User: How does a nanobody grip a site made largely of small alanines on two helices, with a few aromatic and acidic side chains around them? The target is a putative quinol monooxygenase from Plasticicumulans sp.

Target sequence: MLTVIARIEARPEFAACLKQAMLALLAPTRAEPGCLAYELLESSDDPALIFFHERWADRDALEAHWQSAHLLAYRDATKGWIDRRELTVLRPVEP

Starting nanobody: QVQLQESGGGLVQAGGSLRLSCAASGRISRIFPTGWYRQAPGKERELVATITSSGNTGYADSVRGRFTIARDNAKNTVYLQMNSLNPEDTAVYYCNALVILRDGGLLGAYWGQGTQVTVSS

Backbone model:
């Protein structure tokens, strides 16, 4: 089981448009095999700082997501709207 | 199954104005934000302006105050009004949209073929 935190810094003047495109990802991503959770979050203080908080059954599911038609369409349509993106793939700390 | 068609490009003197249109057609369930980009010779395509389905706008710093983006939801058309044009605005202008298709509900990205804008001094 993997947790993914994606931190996205939008170009401020395009943040509203970017979030609209990000909302469009929710339904198709949540329908993917192995998607356990997919949440879109924004900073309460900075409307241009946006996060995805995700849970995936395994690495194969996550890698299939990275090749999904809806994610690729989103990235193509939003090219140039983001200043910085950082992705962290995490697992639970075992006792 | 979705087509975007740009129009309104052409040759204009510096200081002049042009209005570009981007009309969307096809089996569309929902159109999300629409953007205008431009590409000058030898340069990478750059974002110019965006508009959300509800009318919220964004502009690149290089065009703020001179360009205005607007939409006519009844015609599925987005406009870019370009005022106070200068030679640095010369480029091919492209529109794009992120669309949910009526058939199957698939999410897709679509681009127009481009329209040339040339600003002479």

Model: Alanines offer only methyl groups and backbone, so the problem is to cover them closely while accommodating their larger and more polar neighbours. Every structure and outcome here is a computational prediction, with no laboratory measurement behind it. Residues are numbered sequentially along each chain, not by an antibody scheme. Each mutation is made on the template, meaning the best design so far.

User: What does P33→Y do in the binder's CDR1?

Model: Predicted affinity is far lower. P33 sits against target C17, Q20, A21 and W81, whereas the tyrosine design cannot be placed reliably on the target. The ring is probably too large for that space.

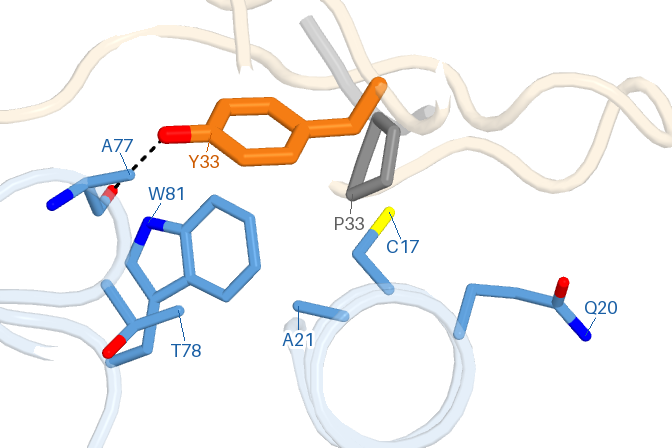
P33→Y near target C17, Q20, A21, A77, T78 and W81, with the old side chain gray, the new one orange and target residues blue. In every panel, a dashed line is a polar contact in that particular model; the text goes by what most predictions agree on, which may be fewer bonds.

User: And F32→I, next door?

Model: It is predicted to be neutral, so the template keeps F32. Both side chains touch target Q20 and A24, suggesting that this contact does not require an aromatic ring.

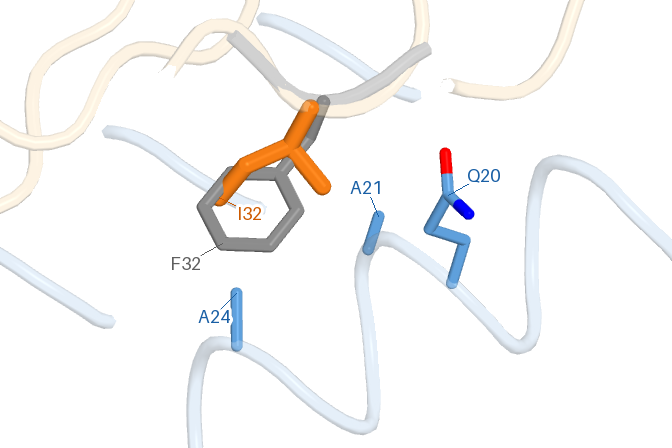
F32→I beside target Q20, A21 and A24.

User: How does L107→Q in CDR3 fare?

Model: It is computed to be strongly unfavorable. Leucine rests on target A24 and H70, while glutamine finds no lasting partner. Other contacts go too: binder P33 with target Q20, binder L98 with target A73, and the hydrogen bond from binder N96 to the target A77 backbone. A polar amide seems a poor substitute on this patch.

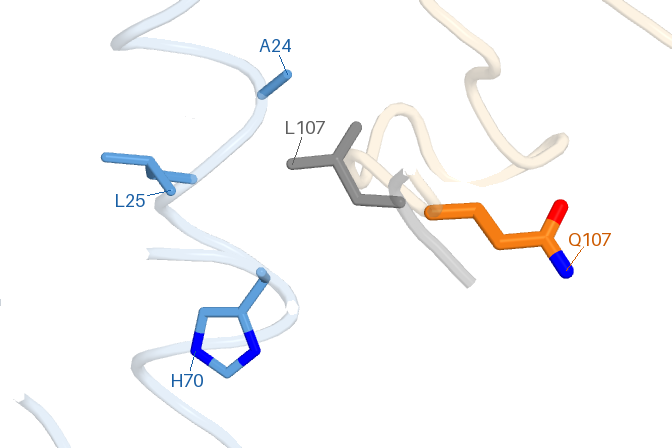
L107→Q with target A24, L25 and H70.

User: What about L98→H, in the same loop?

Model: The mutation is predicted to be highly deleterious. L98 spans both helices, touching target A21, A73 and A77, and with histidine no dependable binding arrangement emerges. Those methyl groups likely offer little to a rigid ring whose nitrogens need hydrogen-bond partners.

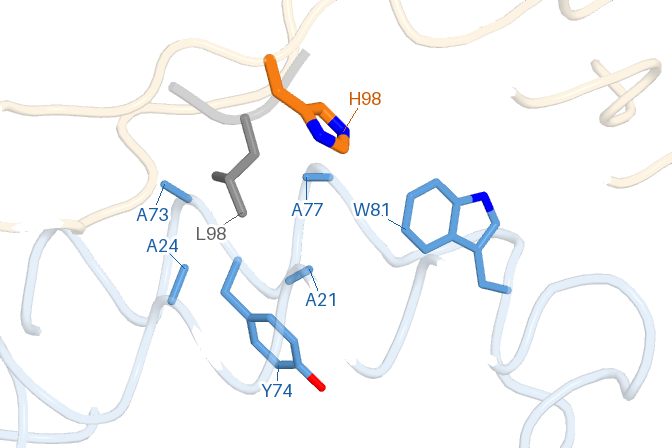
L98→H among target A21, A24, A73, Y74, A77 and W81.

User: Back in CDR1, what follows from F32→K?

Model: This design has much lower predicted affinity. Phenylalanine lies on target Q20 and A24, but the lysine design's placement is uncertain. Since isoleucine is tolerated, the likelier cause is a charge at a largely nonpolar contact, rather than loss of the ring.

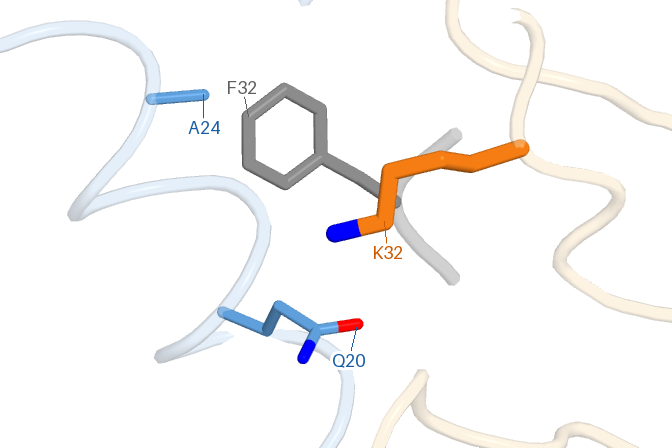
F32→K laid onto the earlier design's pose, beside target Q20 and A24.

User: What happens with L107→F?

Model: Predicted affinity is lower, though the drop is smaller than with glutamine. Phenylalanine still reaches target A24 and H70, but binder F32 loses target Q20 and binder A109 loses target D76. Staying nonpolar apparently preserves the local contact, while the extra bulk may shift the neighbours.

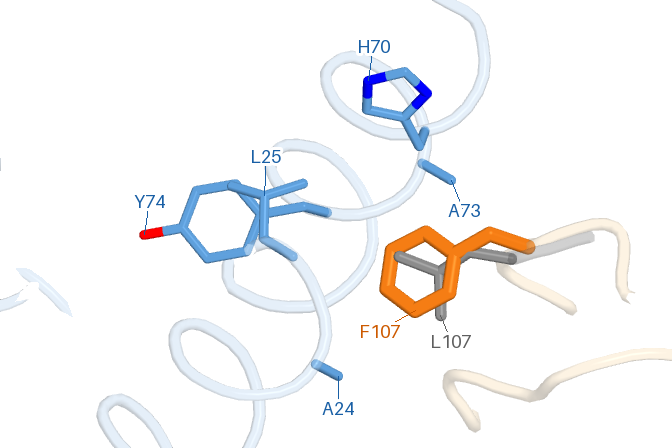
L107→F with target A24, L25, H70, A73 and Y74.

User: What is the effect of I51→L in CDR2?

Model: It is computed to be very unfavorable. Isoleucine only grazes target C17, leucine makes no consistent contact, and binder F32 loses target Q20. These small differences do not explain so large an effect. The β-branched side chain may help shape the binder itself.

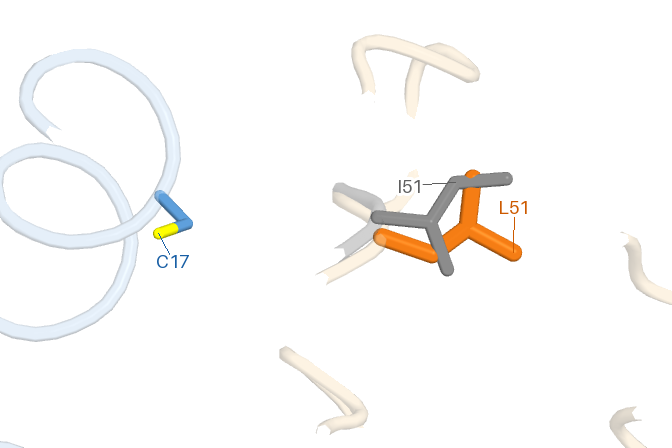
I51→L near target C17.

User: And its neighbour, T52→M?

Model: Here predicted affinity is far lower. Threonine fits against target A16, C17 and Q20. With methionine the binder is modelled in a different position, where the new side chain meets target D60, E63 and A64. The longer chain may not fit the original site. The starting design remains the template.

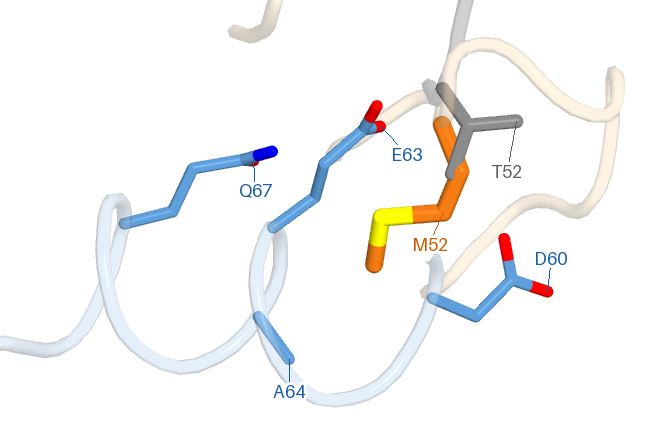
T52→M with the old binder laid onto the new pose, near target D60, E63, A64 and Q67.

User: How does P33→V turn out?

Model: It is predicted to be beneficial, and this design becomes the template. Valine keeps target A21 and W81 but gives up C17 and Q20, while binder L98 gains target Y74. Binder F32 loses target Q20, binder T52 loses target A16, and the binder's S53 backbone stops hydrogen-bonding to target Q20.

A compact nonpolar side chain may seat the binder well where tyrosine cannot, with the fit mattering more than the number of contacts.

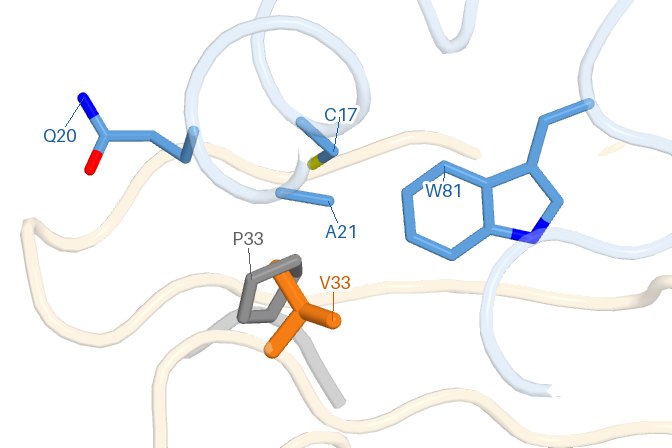
P33→V beside target C17, Q20, A21 and W81.

User: What does R30→L in CDR1 do on that template?

Model: Predicted affinity is essentially unchanged, and R30 stays. Neither arginine nor leucine holds a contact with the target, which probably explains why removing the charge matters so little.

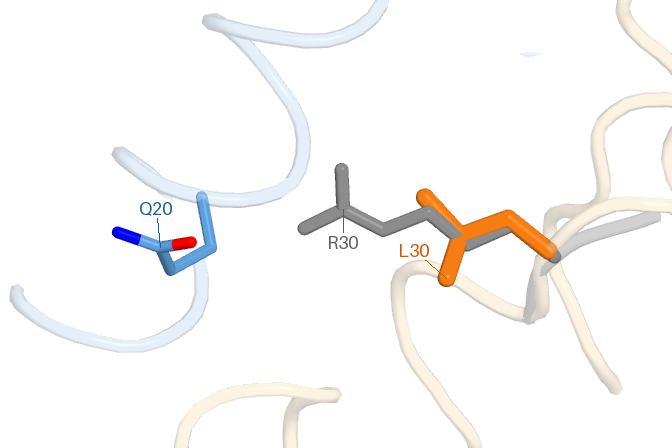
R30→L with target Q20.

User: What about G58→D in CDR2?

Model: This is predicted to be strongly deleterious. Glycine just brushes target E13, F14 and C17, and the aspartate design yields no trustworthy complex. There may be no room for the side chain, and its negative charge could also repel target E13.

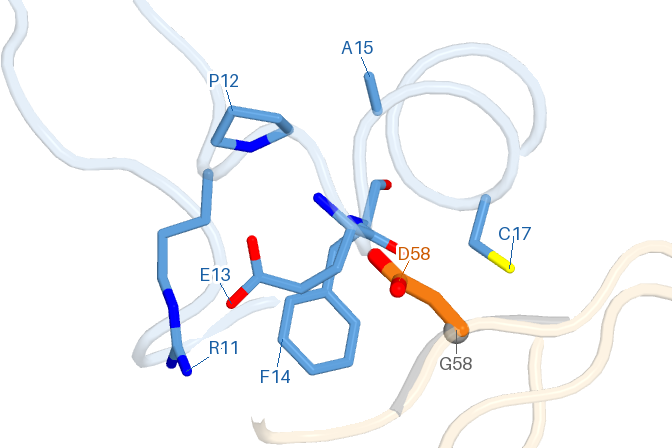
G58→D laid onto the earlier design's pose, near target R11, P12, E13, F14, A15 and C17.

User: How does A109→G in CDR3 compare with the template?

Model: Its predicted affinity is much lower. Alanine lies against target A73, D76 and A77, whereas glycine scarcely reaches A73. Binder N96 also trades its hydrogen bond to the target A77 backbone for simple packing. Removing the methyl group plausibly leaves a gap and loosens the loop.

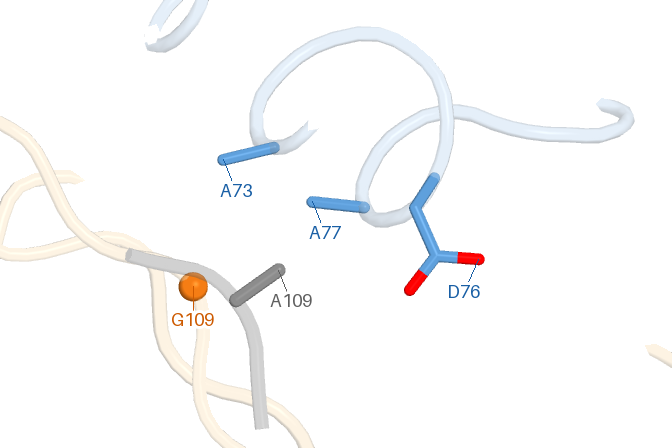
A109→G facing target A73, D76 and A77.

User: And N96→H, at the base of CDR3?

Model: The change is computed to be highly unfavorable. Asparagine hydrogen-bonds to the target A77 backbone. Histidine instead leans on that alanine and bonds to target D76, while binder L98 loses target Y74. The larger ring may disturb nearby packing by more than its new bond repays.

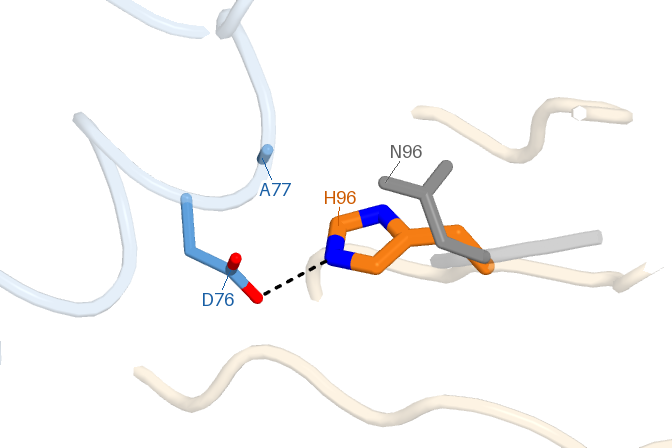
N96→H beside target D76 and A77.

User: What comes of G58→E?

Model: Predicted affinity is far lower. Glycine's light contact with target E13, F14 and C17 gives way to a complex with no well-defined arrangement. Both acids thus fare alike, and they cannot tell us whether crowding or charge repulsion is responsible.

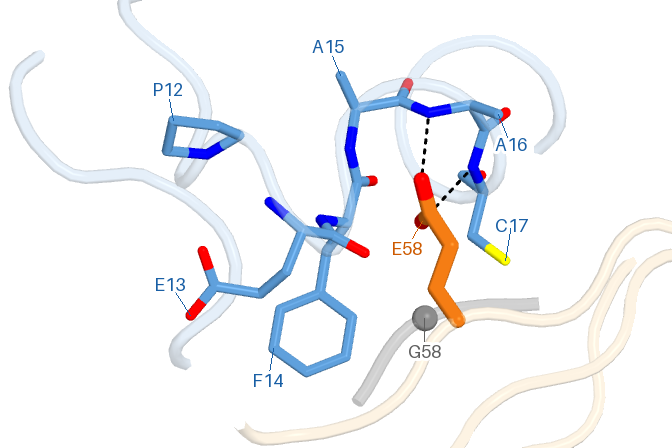
G58→E near target P12, E13, F14, A15, A16 and C17.

User: What does A109→S do?

Model: It is computed to be favorable, so S109 joins V33 in the template. Serine keeps alanine's contacts with target A73 and D76, drops A77, and adds a hydrogen bond to D76. Elsewhere, binder Y37 loses its bond to the target K79 backbone, binder L98 loses target Y74, and binder N96 now rests against target A77 without bonding to it.

Serine retains the side-chain carbon that glycine lacks and offers a hydroxyl to the carboxylate, which plausibly outweighs those losses. The same N96 change occurs with glycine, so it cannot by itself explain either outcome.

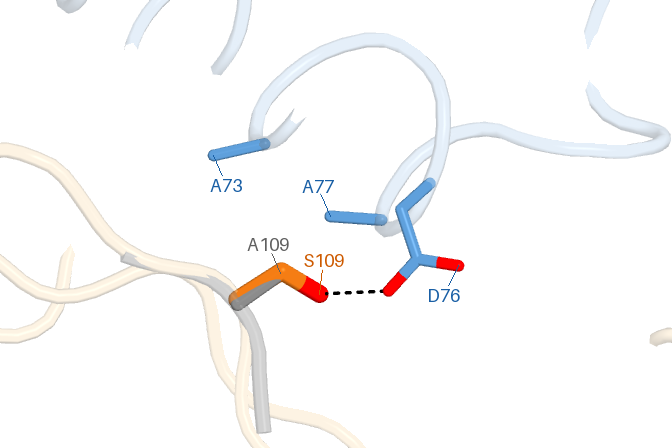
A109→S facing target A73, D76 and A77.

User: How about N56→E in CDR2?

Model: The mutation is predicted to be neutral and is not carried forward. Both residues touch target A16. Unlike at binder position 58, an acid is tolerated, perhaps because its charge can point into solvent.

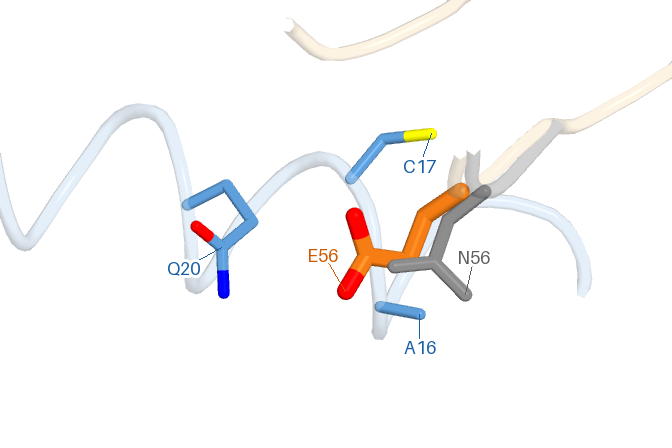
N56→E near target A16, C17 and Q20.

User: What does F32→I do on the current template?

Model: Predicted affinity is higher, and I32 enters the template. Phenylalanine and isoleucine both contact target A24, so the contacts do not explain the gain. The same mutation is computed to be neutral on the starting design, suggesting that its value depends on binder V33, S109 or both.

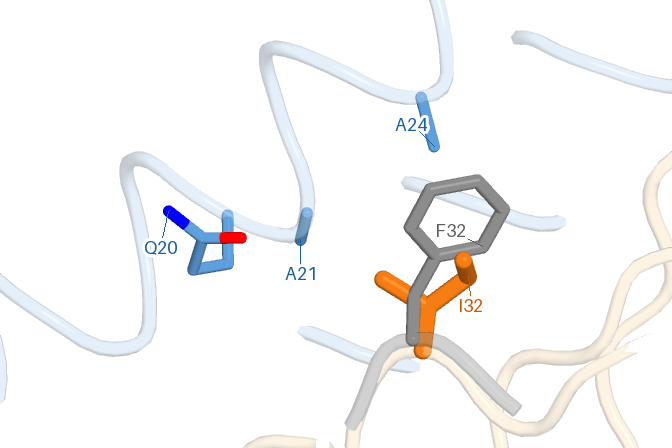
F32→I with target Q20, A21 and A24.

User: Which design is best overall?

Model: The one combining P33→V, A109→S and F32→I. Its predicted affinity is far higher than that of the start, and its interface is modelled with confidence.

Final nanobody: QVQLQESGGGLVQAGGSLRLSCAASGRISRIIVTGWYRQAPGKERELVATITSSGNTGYADSVRGRFTIARDNAKNTVYLQMNSLNPEDTAVYYCNALVILRDGGLLGSYWGQGTQVTVSS

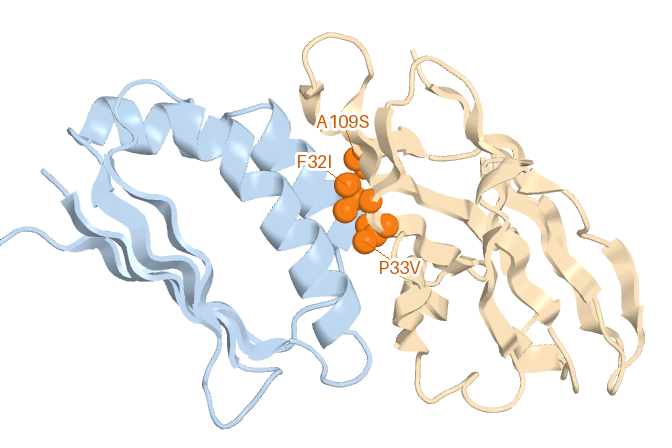
The whole final complex, with the target pale blue, the binder pale orange and the side chains that differ from the start as orange spheres.

User: So what does this target want from a binder?

Model: The predictions favor closely fitting aliphatic side chains over the helices and beside the tryptophan. Binder I32 covers target A24, and binder V33 meets target W81. Binder L98 bridges target A21, A73 and A77, while binder L107 lies on target A24 and H70. Binder L47 and T50, neither of them varied, add packing against target F14 and W81, and the compact binder T52 fits against target C17 and Q20.

Around that core, the predictions favor well-placed hydrogen bonds. Target D76 accepts them from the small hydroxyl of binder S109 and from framework W111. The binder's framework Y37 bonds to target W81 and the target A77 backbone, although neither framework residue is tested by mutation.

On the binder, the predictions disfavor bulkier replacements at 33, 52, 96 and 107, lysine at 32, polar substitutes for the leucines at 98 and 107, acids in place of G58, and glycine at 109. They also prefer isoleucine to leucine at 51, despite its minimal contact. Positions 30 and 56 tolerate the mutations tried, but across the core the predicted preference is for modestly sized nonpolar side chains, with a small hydrogen-bond donor facing target D76.